The target is a DUF1566 domain-containing protein from Sulfuricurvum sp.

Target sequence: MKTLLKISLAVMITSSALQAAPKWINSPQKNCTLNGGEISTNGVCKANWKDATAICASLEAKLPTIEQLVDVEVNCGASLHDNEDNQAYQSCYKKKGFSSWSYYWSSSPYAADSNLVLRVYFKDGDVYAHSKELSGYFRCVRSGQ

Starting minibinder sequence: SVIDELIEAIKKHPELMSAIIREFIKQGKLKSEENIKILMSYLKSVLSQEELKKQAMAIYKAFKIYVPDMNEEEEEELKKILDEYLKN

The predicted pose of the binder on its target:
Amino acid sequence: MKTLLKISLAVMITSSALQAAPKWINSPQKNCTLNGGEISTNGVCKANWKDATAICASLEAKLPTIEQLVDVEVNCGASLHDNEDNQAYQSCYKKKGFSSWSYYWSSSPYAADSNLVLRVYFKDGDVYAHSKELSGYFRCVRSGQ
Amino acid sequence: SVIDELIEAIKKHPELMSAIIREFIKQGKLKSEENIKILMSYLKSVLSQEELKKQAMAIYKAFKIYVPDMNEEEEEELKKILDEYLKN
Repeated sequence: MKTLLKISLAVMITSSALQAAPKWINSPQKNCTLNGGEISTNGVCKANWKDATAICASLEAKLPTIEQLVDVEVNCGASLHDNEDNQAYQSCYKKKGFSSWSYYWSSSPYAADSNLVLRVYFKDGDVYAHSKELSGYFRCVRSGQ
Repeated sequence: SVIDELIEAIKKHPELMSAIIREFIKQGKLKSEENIKILMSYLKSVLSQEELKKQAMAIYKAFKIYVPDMNEEEEEELKKILDEYLKN
């Protein structure tokens, strides 16, 4: 029946979003600088969005979607309020390899203005839309197993 | 109704709850305060408190991502609505 067909299509679309947890990858520092990135004072690769995208591609990986970044926050117990004062949340994302020092690039464009890209600031736990020309932190993802 | 379709889809595929809700928000099908309240009432009835908190945060973030024209007042109102179901 047409209901089953619509449900199958919707499940297929949503099932791609429910794939196994991604494998998070940091760019080696040499790879970072060779592909247009810079090493921050705390050793993390940073770049503008175009260069961050290219750096992940050089590792046979991608920038995470905004949903993949938000999943880290949710799984770490981010709340609607006061995440900066939530020590369990702060400790959790840091143990997962994310820094409180800057915004993390996603591959996800801002729906209202495609010149902007969505980023996560783990310290306050919120999502921001910023210019692709700005520098930012990032990690790369591969399909999880 | 749209909210009835959403709840029925969740019931049929509870393991996909977050993805189904996110997709409805992405498609603009869950913009009504009334429908958000109906959804939260249902989720509260079937989830543990910890799971409900995770879903509330996921819902808020999905609105931030897919409904970018909310102003600060609307964002605060959404948080207030969600908070109501996380308390007693």

Every structure and binding outcome here is a computed prediction, with no measurement behind it.

Do the binder edits R22A/M57K weaken the predicted interaction with the target?

Prediction: Yes, they weaken it. Helix 2 loses a positive charge, and helix 4 gains one in place of a hydrophobic methionine. Neither version can be placed reliably on the target, so contacts cannot explain the decline. The starting sequence remains the working design.

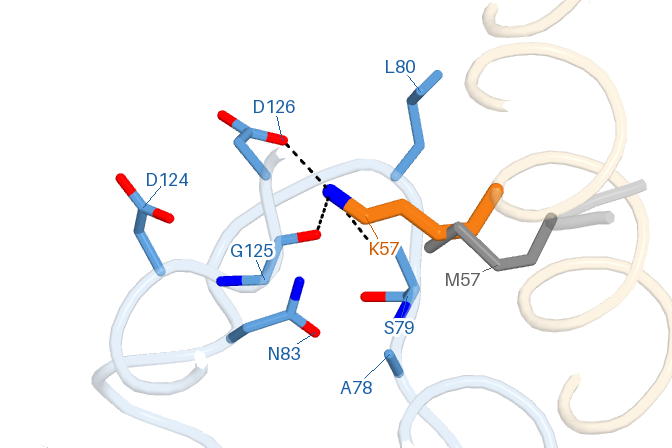
Binder edit M57K, with the old side chain gray, the new one orange, and target residues including A78, S79 and L80 blue. Only one of the repeated predictions is pictured each time, with dashes for its possible hydrogen bonds; the text follows the consensus of the predictions, so the two can differ.

Would K12M/Y66H tighten or loosen the modelled grip?

Prediction: Neither, likely. Helix 1 trades a lysine for methionine and helix 4 gets a smaller ring, but the binding position stays uncertain. Neither edit is kept.

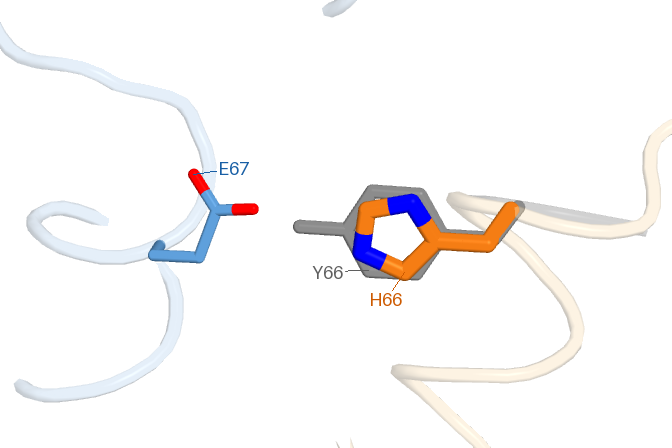
Binder edit Y66H with target E67.

If we swap in Y66Q/D83L, is the binder expected to hold on any differently?

Prediction: Yes, it holds on less well. The mutant gives up an aromatic ring on helix 4 and a carboxylate on helix 5. With no dependable complex, the cause is unclear, and the working design stands.

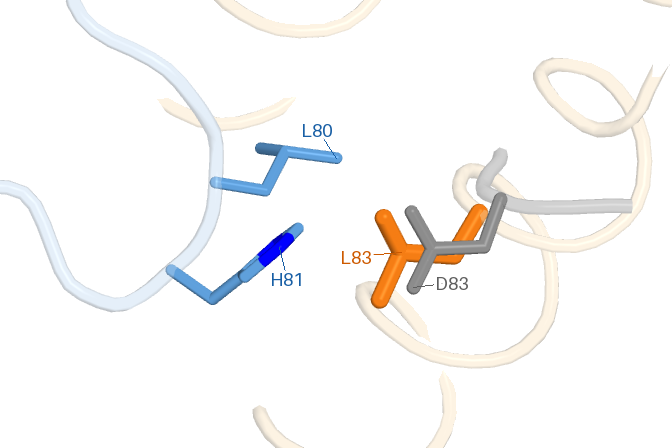
Binder edit D83L with target L80 and H81.

Is L16N worth pursuing for predicted binding?

Prediction: Not by itself; binding is about unchanged. A loop leucine becomes a polar asparagine, and the binder still finds no clear site. The mutant is set aside.

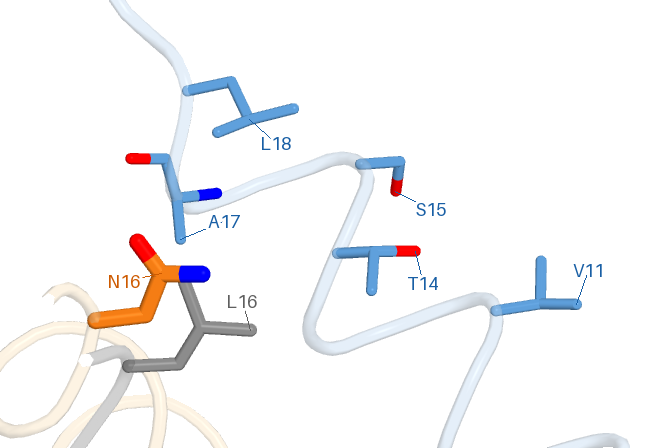
Binder edit L16N with target T14, A17 and their neighbours.

Is A19K/M57K predicted to strengthen or weaken binding?

Prediction: Weaken it. Lysines replace nonpolar residues on helices 2 and 4. Burying either charge could be costly, but there is no trustworthy pose to check that against. Both edits are dropped.

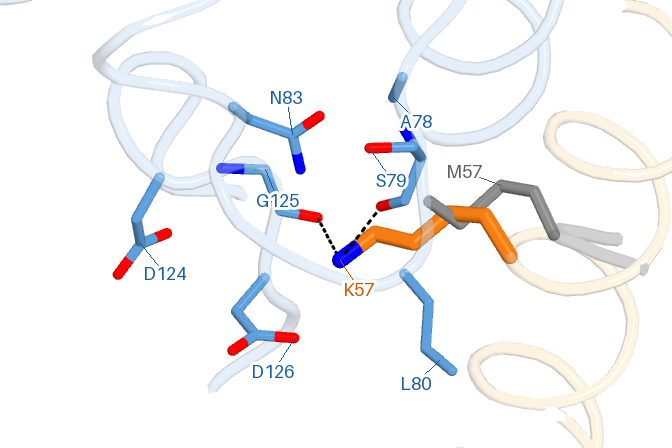
Binder edit M57K with target residues including L80, N83 and D126.

May I ask whether H13Y/D83E is bad news for computed binding?

Prediction: No, neither good nor bad. The loop residue stays aromatic and the helix 5 residue stays acidic, each a little larger. The docking remains unresolved, and the working design is unchanged.

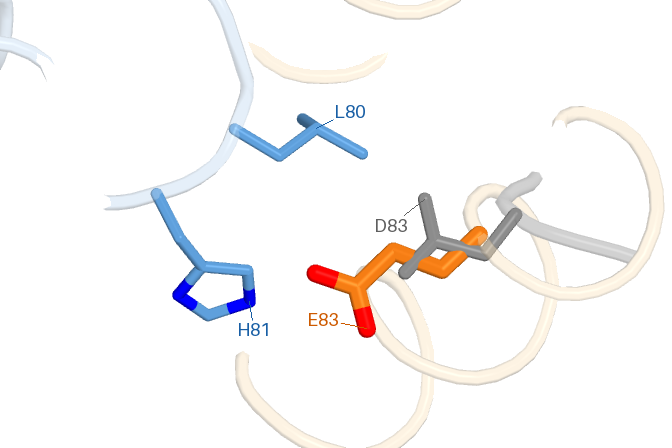
Binder edit D83E with target L80 and H81.

Does E15K/R22L weaken the modelled interaction?

Prediction: Yes, it does. One edit reverses a loop charge, and the other puts leucine in place of the helix 2 arginine. No reliable contacts separate their effects, and neither is kept.

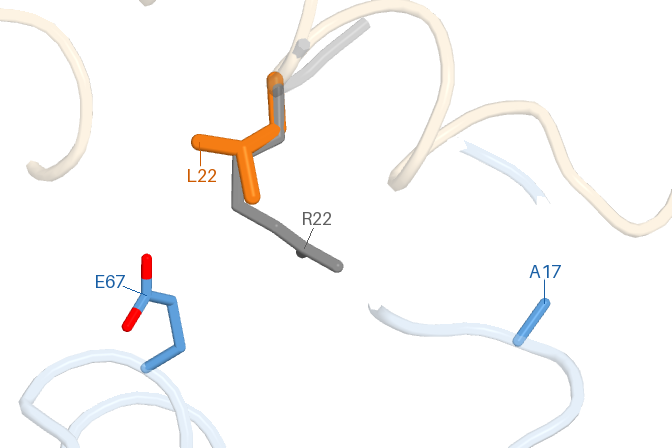
Binder edit R22L with target A17 and E67.

Would I7L/M57K tighten or loosen the predicted grip?

Prediction: Loosen it. The helix 1 edit is conservative, and the pose is again uncertain. Every mutant carrying M57K has fared worse, which suggests that lysine suits this position poorly, although it has never come alone. The working design stands.

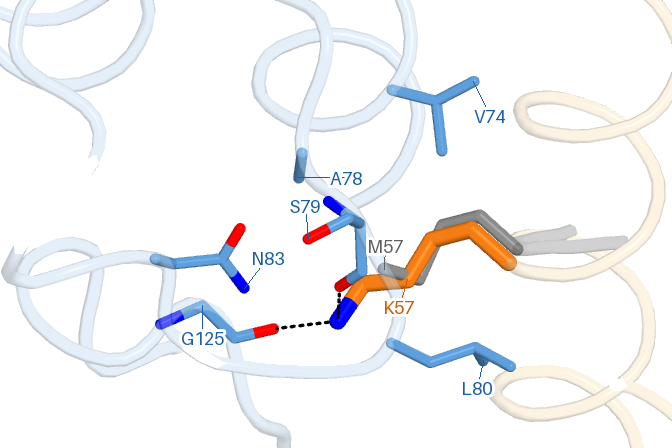
Binder edit M57K with target residues including V74, A78 and L80.

If we swap in A56V, does the modelled binder hold on any differently?

Prediction: Not really; much as before. A bulkier, branched side chain on helix 4 does not settle where the binder sits, and the edit is left behind.

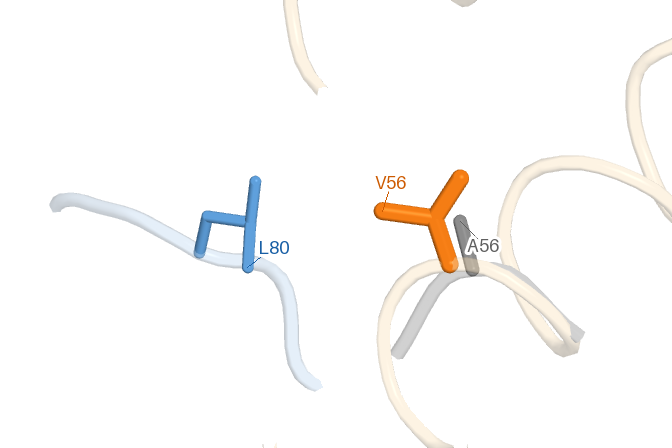
Binder edit A56V with target L80.

Is L16N/A58K worth pursuing for predicted binding?

Prediction: Yes, it binds better. Where there was no dependable pose, K58 on binder helix 4 now forms a salt bridge with target D71 and lies against target V74. Lysine suits such a spot, offering a charged tip to the acid and a hydrocarbon stem to the valine. Binder N16 only grazes target T14 and A17. Since L16N alone changes little, A58K probably drives the gain, though it may need its partner. Both edits enter the working design.

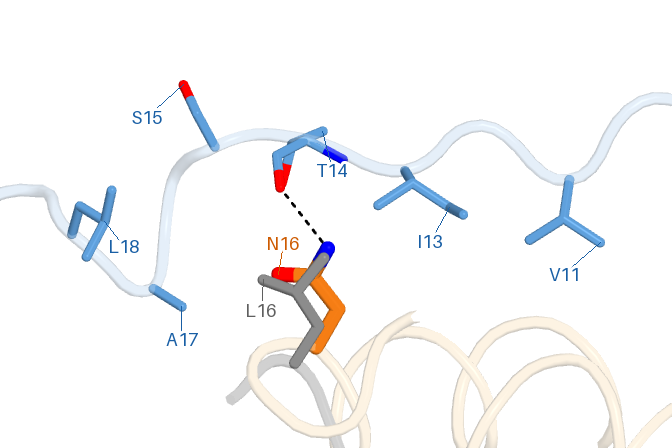
Binder edit L16N with target residues including I13, T14 and A17.

Is K61L predicted to strengthen or weaken binding?

Prediction: Strengthen it, by a large margin. The old lysine on helix 4 rests against target V70, forms salt bridges with target E73 and D126, and hydrogen-bonds to the backbone of target G125. Leucine keeps only the V70 contact. Elsewhere, however, binder Y60 gains a hydrogen bond to target D126, binder K64 gains one to the backbone of target V127, and binder E23 meets target M12.

A plausible reading is that the lysine's salt bridges do not repay the cost of stripping water from its charge, whereas leucine sits comfortably on valine and lets its neighbours make the polar contacts. K61L joins the working design.

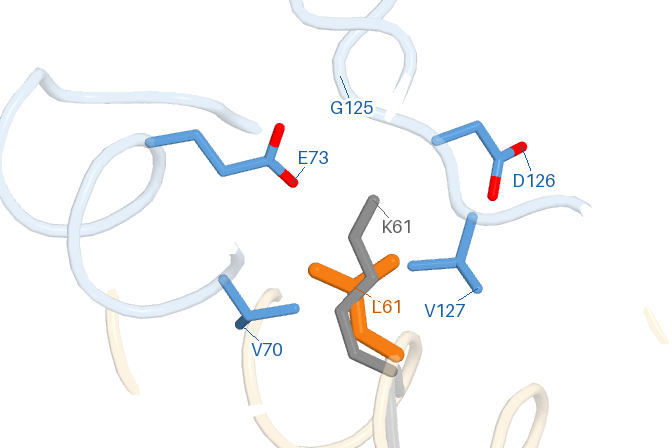
Binder edit K61L with target V70, E73, G125, D126 and V127.

May I ask whether F24M is bad news for expected binding?

Prediction: No, nor is it good news. Neither the ring nor the flexible methionine at this helix 2 position keeps a consistent contact with the target in this comparison, which may explain the indifference. F24 stays.

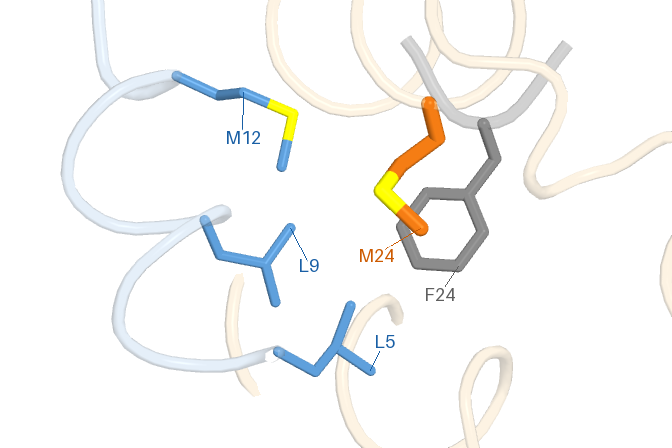
Binder edit F24M with target L5, L9 and M12.

Does A19V/F24Y weaken the computed interaction?

Prediction: No, it is essentially unaffected. On binder helix 2, A19 only brushes target M12 and S16, and valine makes no lasting contact. Neither ring at position 24 engages steadily. Binder E23 also loses its contact with target M12, at no evident net cost. The edits are not adopted.

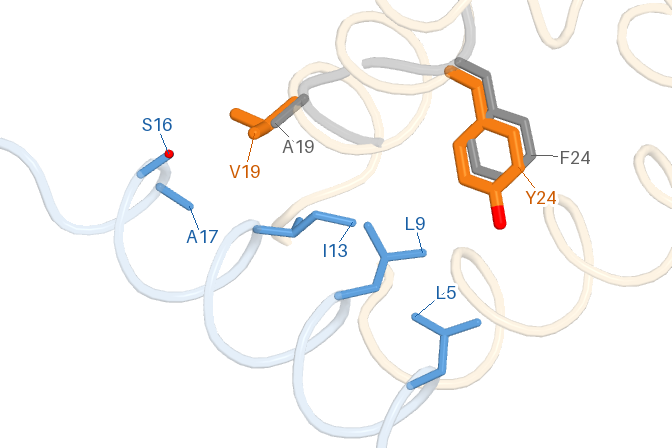
Binder edits A19V/F24Y with target L5, L9, I13, S16 and A17.

Would I65M tighten or loosen the modelled grip?

Prediction: Neither, likely. The helix 4 isoleucine nestles against target I66 and L118. Methionine keeps I66, loses L118 and reaches target E67, V70 and V127. Either hydrophobic side chain seems to serve, perhaps because methionine's reach is offset by the cost of ordering a flexible chain. The working design retains I65.

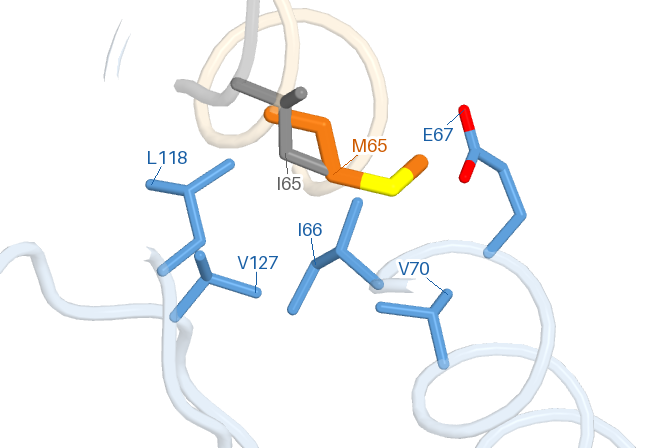
Binder edit I65M with target I66, E67, V70, L118 and V127.

If we swap in A62Y/P68F, is the binder expected to hold on any differently?

Prediction: Yes, it holds on better. In the binder's loop, P68 touches target Y110 and A112 and makes a backbone hydrogen bond to Y110. Phenylalanine gives up that bond but covers target Y110, A111 and A112, an aromatic and small-residue patch well suited to a flat ring. On helix 4, binder A62 has no stable contact, and tyrosine just skims target E67.

The wider interface shifts too. Binder N16 settles against target A17, binder M57 meets target V74, and the salt bridge from binder K58 to target D71 registers anew. Binder Y60 and K64 lose their hydrogen bonds to target D126 and V127, and binder K79 leaves target H81. The contacts point more to F68 than to Y62, but neither edit is tested alone. Both are carried forward.

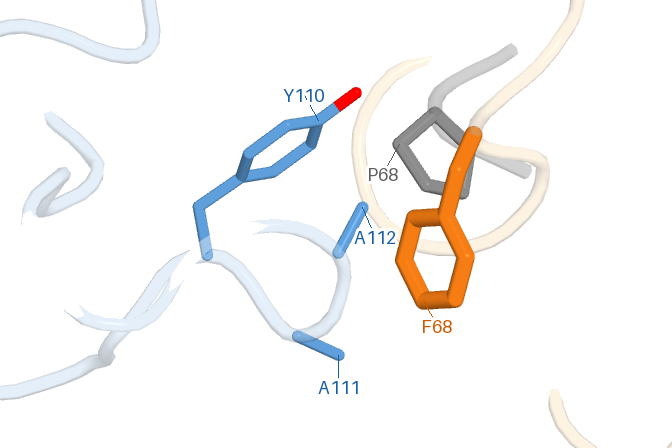
Binder edit P68F with target Y110, A111 and A112.

Is E23R/Y62F worth pursuing for predicted binding?

Prediction: No, it binds worse. Reversing the helix 2 charge loses the contact with target M12, and removing the hydroxyl at binder position 62 ends the faint contact with target E67. Binder N16 slips off target A17, although binder Y60 regains its hydrogen bond to target D126. A19V/F24Y loses the M12 contact without harm, so that loss alone is an unlikely explanation. The working design stands.

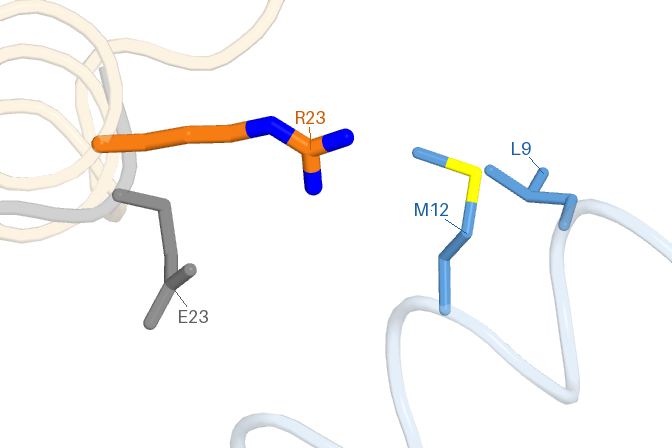
Binder edit E23R with target L9 and M12.

Is E23D/L82F predicted to strengthen or weaken binding?

Prediction: Weaken it. The shorter acid no longer reaches target M12. On binder helix 5, L82 fits against target L80, which phenylalanine hardly touches. Binder K79 picks up a contact with that leucine, but binder K64 and I65 lose their packing against target D126 and L118, respectively. The bulky ring may unseat helix 4, though the two edits cannot be separated. Neither is kept.

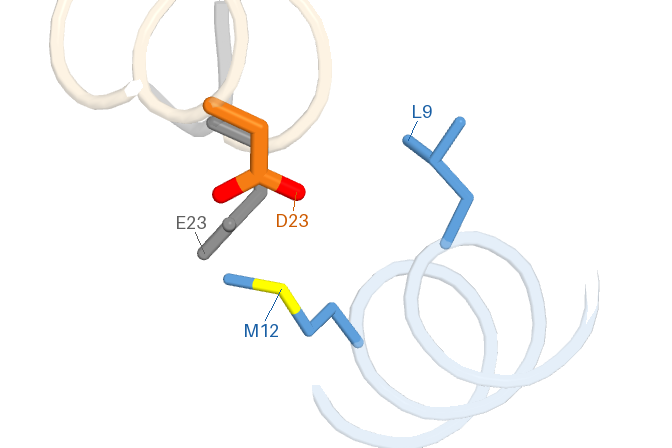
Binder edit E23D with target L9 and M12.

The best design overall carries L16N/A58K/K61L/A62Y/P68F. It has a confidently modelled interface and is predicted to bind far better than the start.

Final sequence: SVIDELIEAIKKHPENMSAIIREFIKQGKLKSEENIKILMSYLKSVLSQEELKKQAMKIYLYFKIYVFDMNEEEEEELKKILDEYLKN

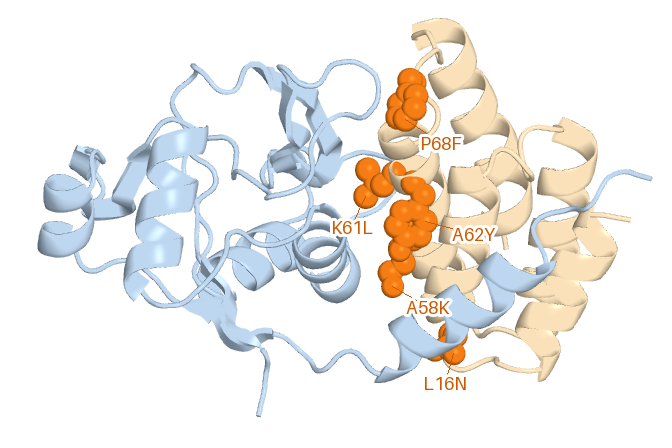
The whole final complex, with the target pale blue, the binder pale orange, and side chains that differ from the start as orange spheres.

What, then, does this target want from a binder? The predictions favor a hydrophobic face on binder helix 4: M57 against target V74 and A78 to L80, I65 or a methionine by target I66 and V127, and, best supported of all, L61 against target V70. Polar residues border that face, with binder K58 and K64 forming salt bridges to target D71 and D126, and binder Y66 hydrogen-bonding to target E67.

Beyond that helix, they favor an aromatic ring at binder position 68 over target Y110 to A112, leucine at binder 82 against target L80, and a hydrogen-bonding side chain at binder 83 for target H81. Binder H13, N16, I20, E23 and F24 line the target helix from L9 to A17 in the final model, though position 24 tolerates other large side chains.

The predictions argue most clearly against lysine at binder position 61, despite its salt bridges. More tentatively, since these edits come only in pairs, they discourage lysine at 57, phenylalanine at 82, and replacing the binder's R22 or E23.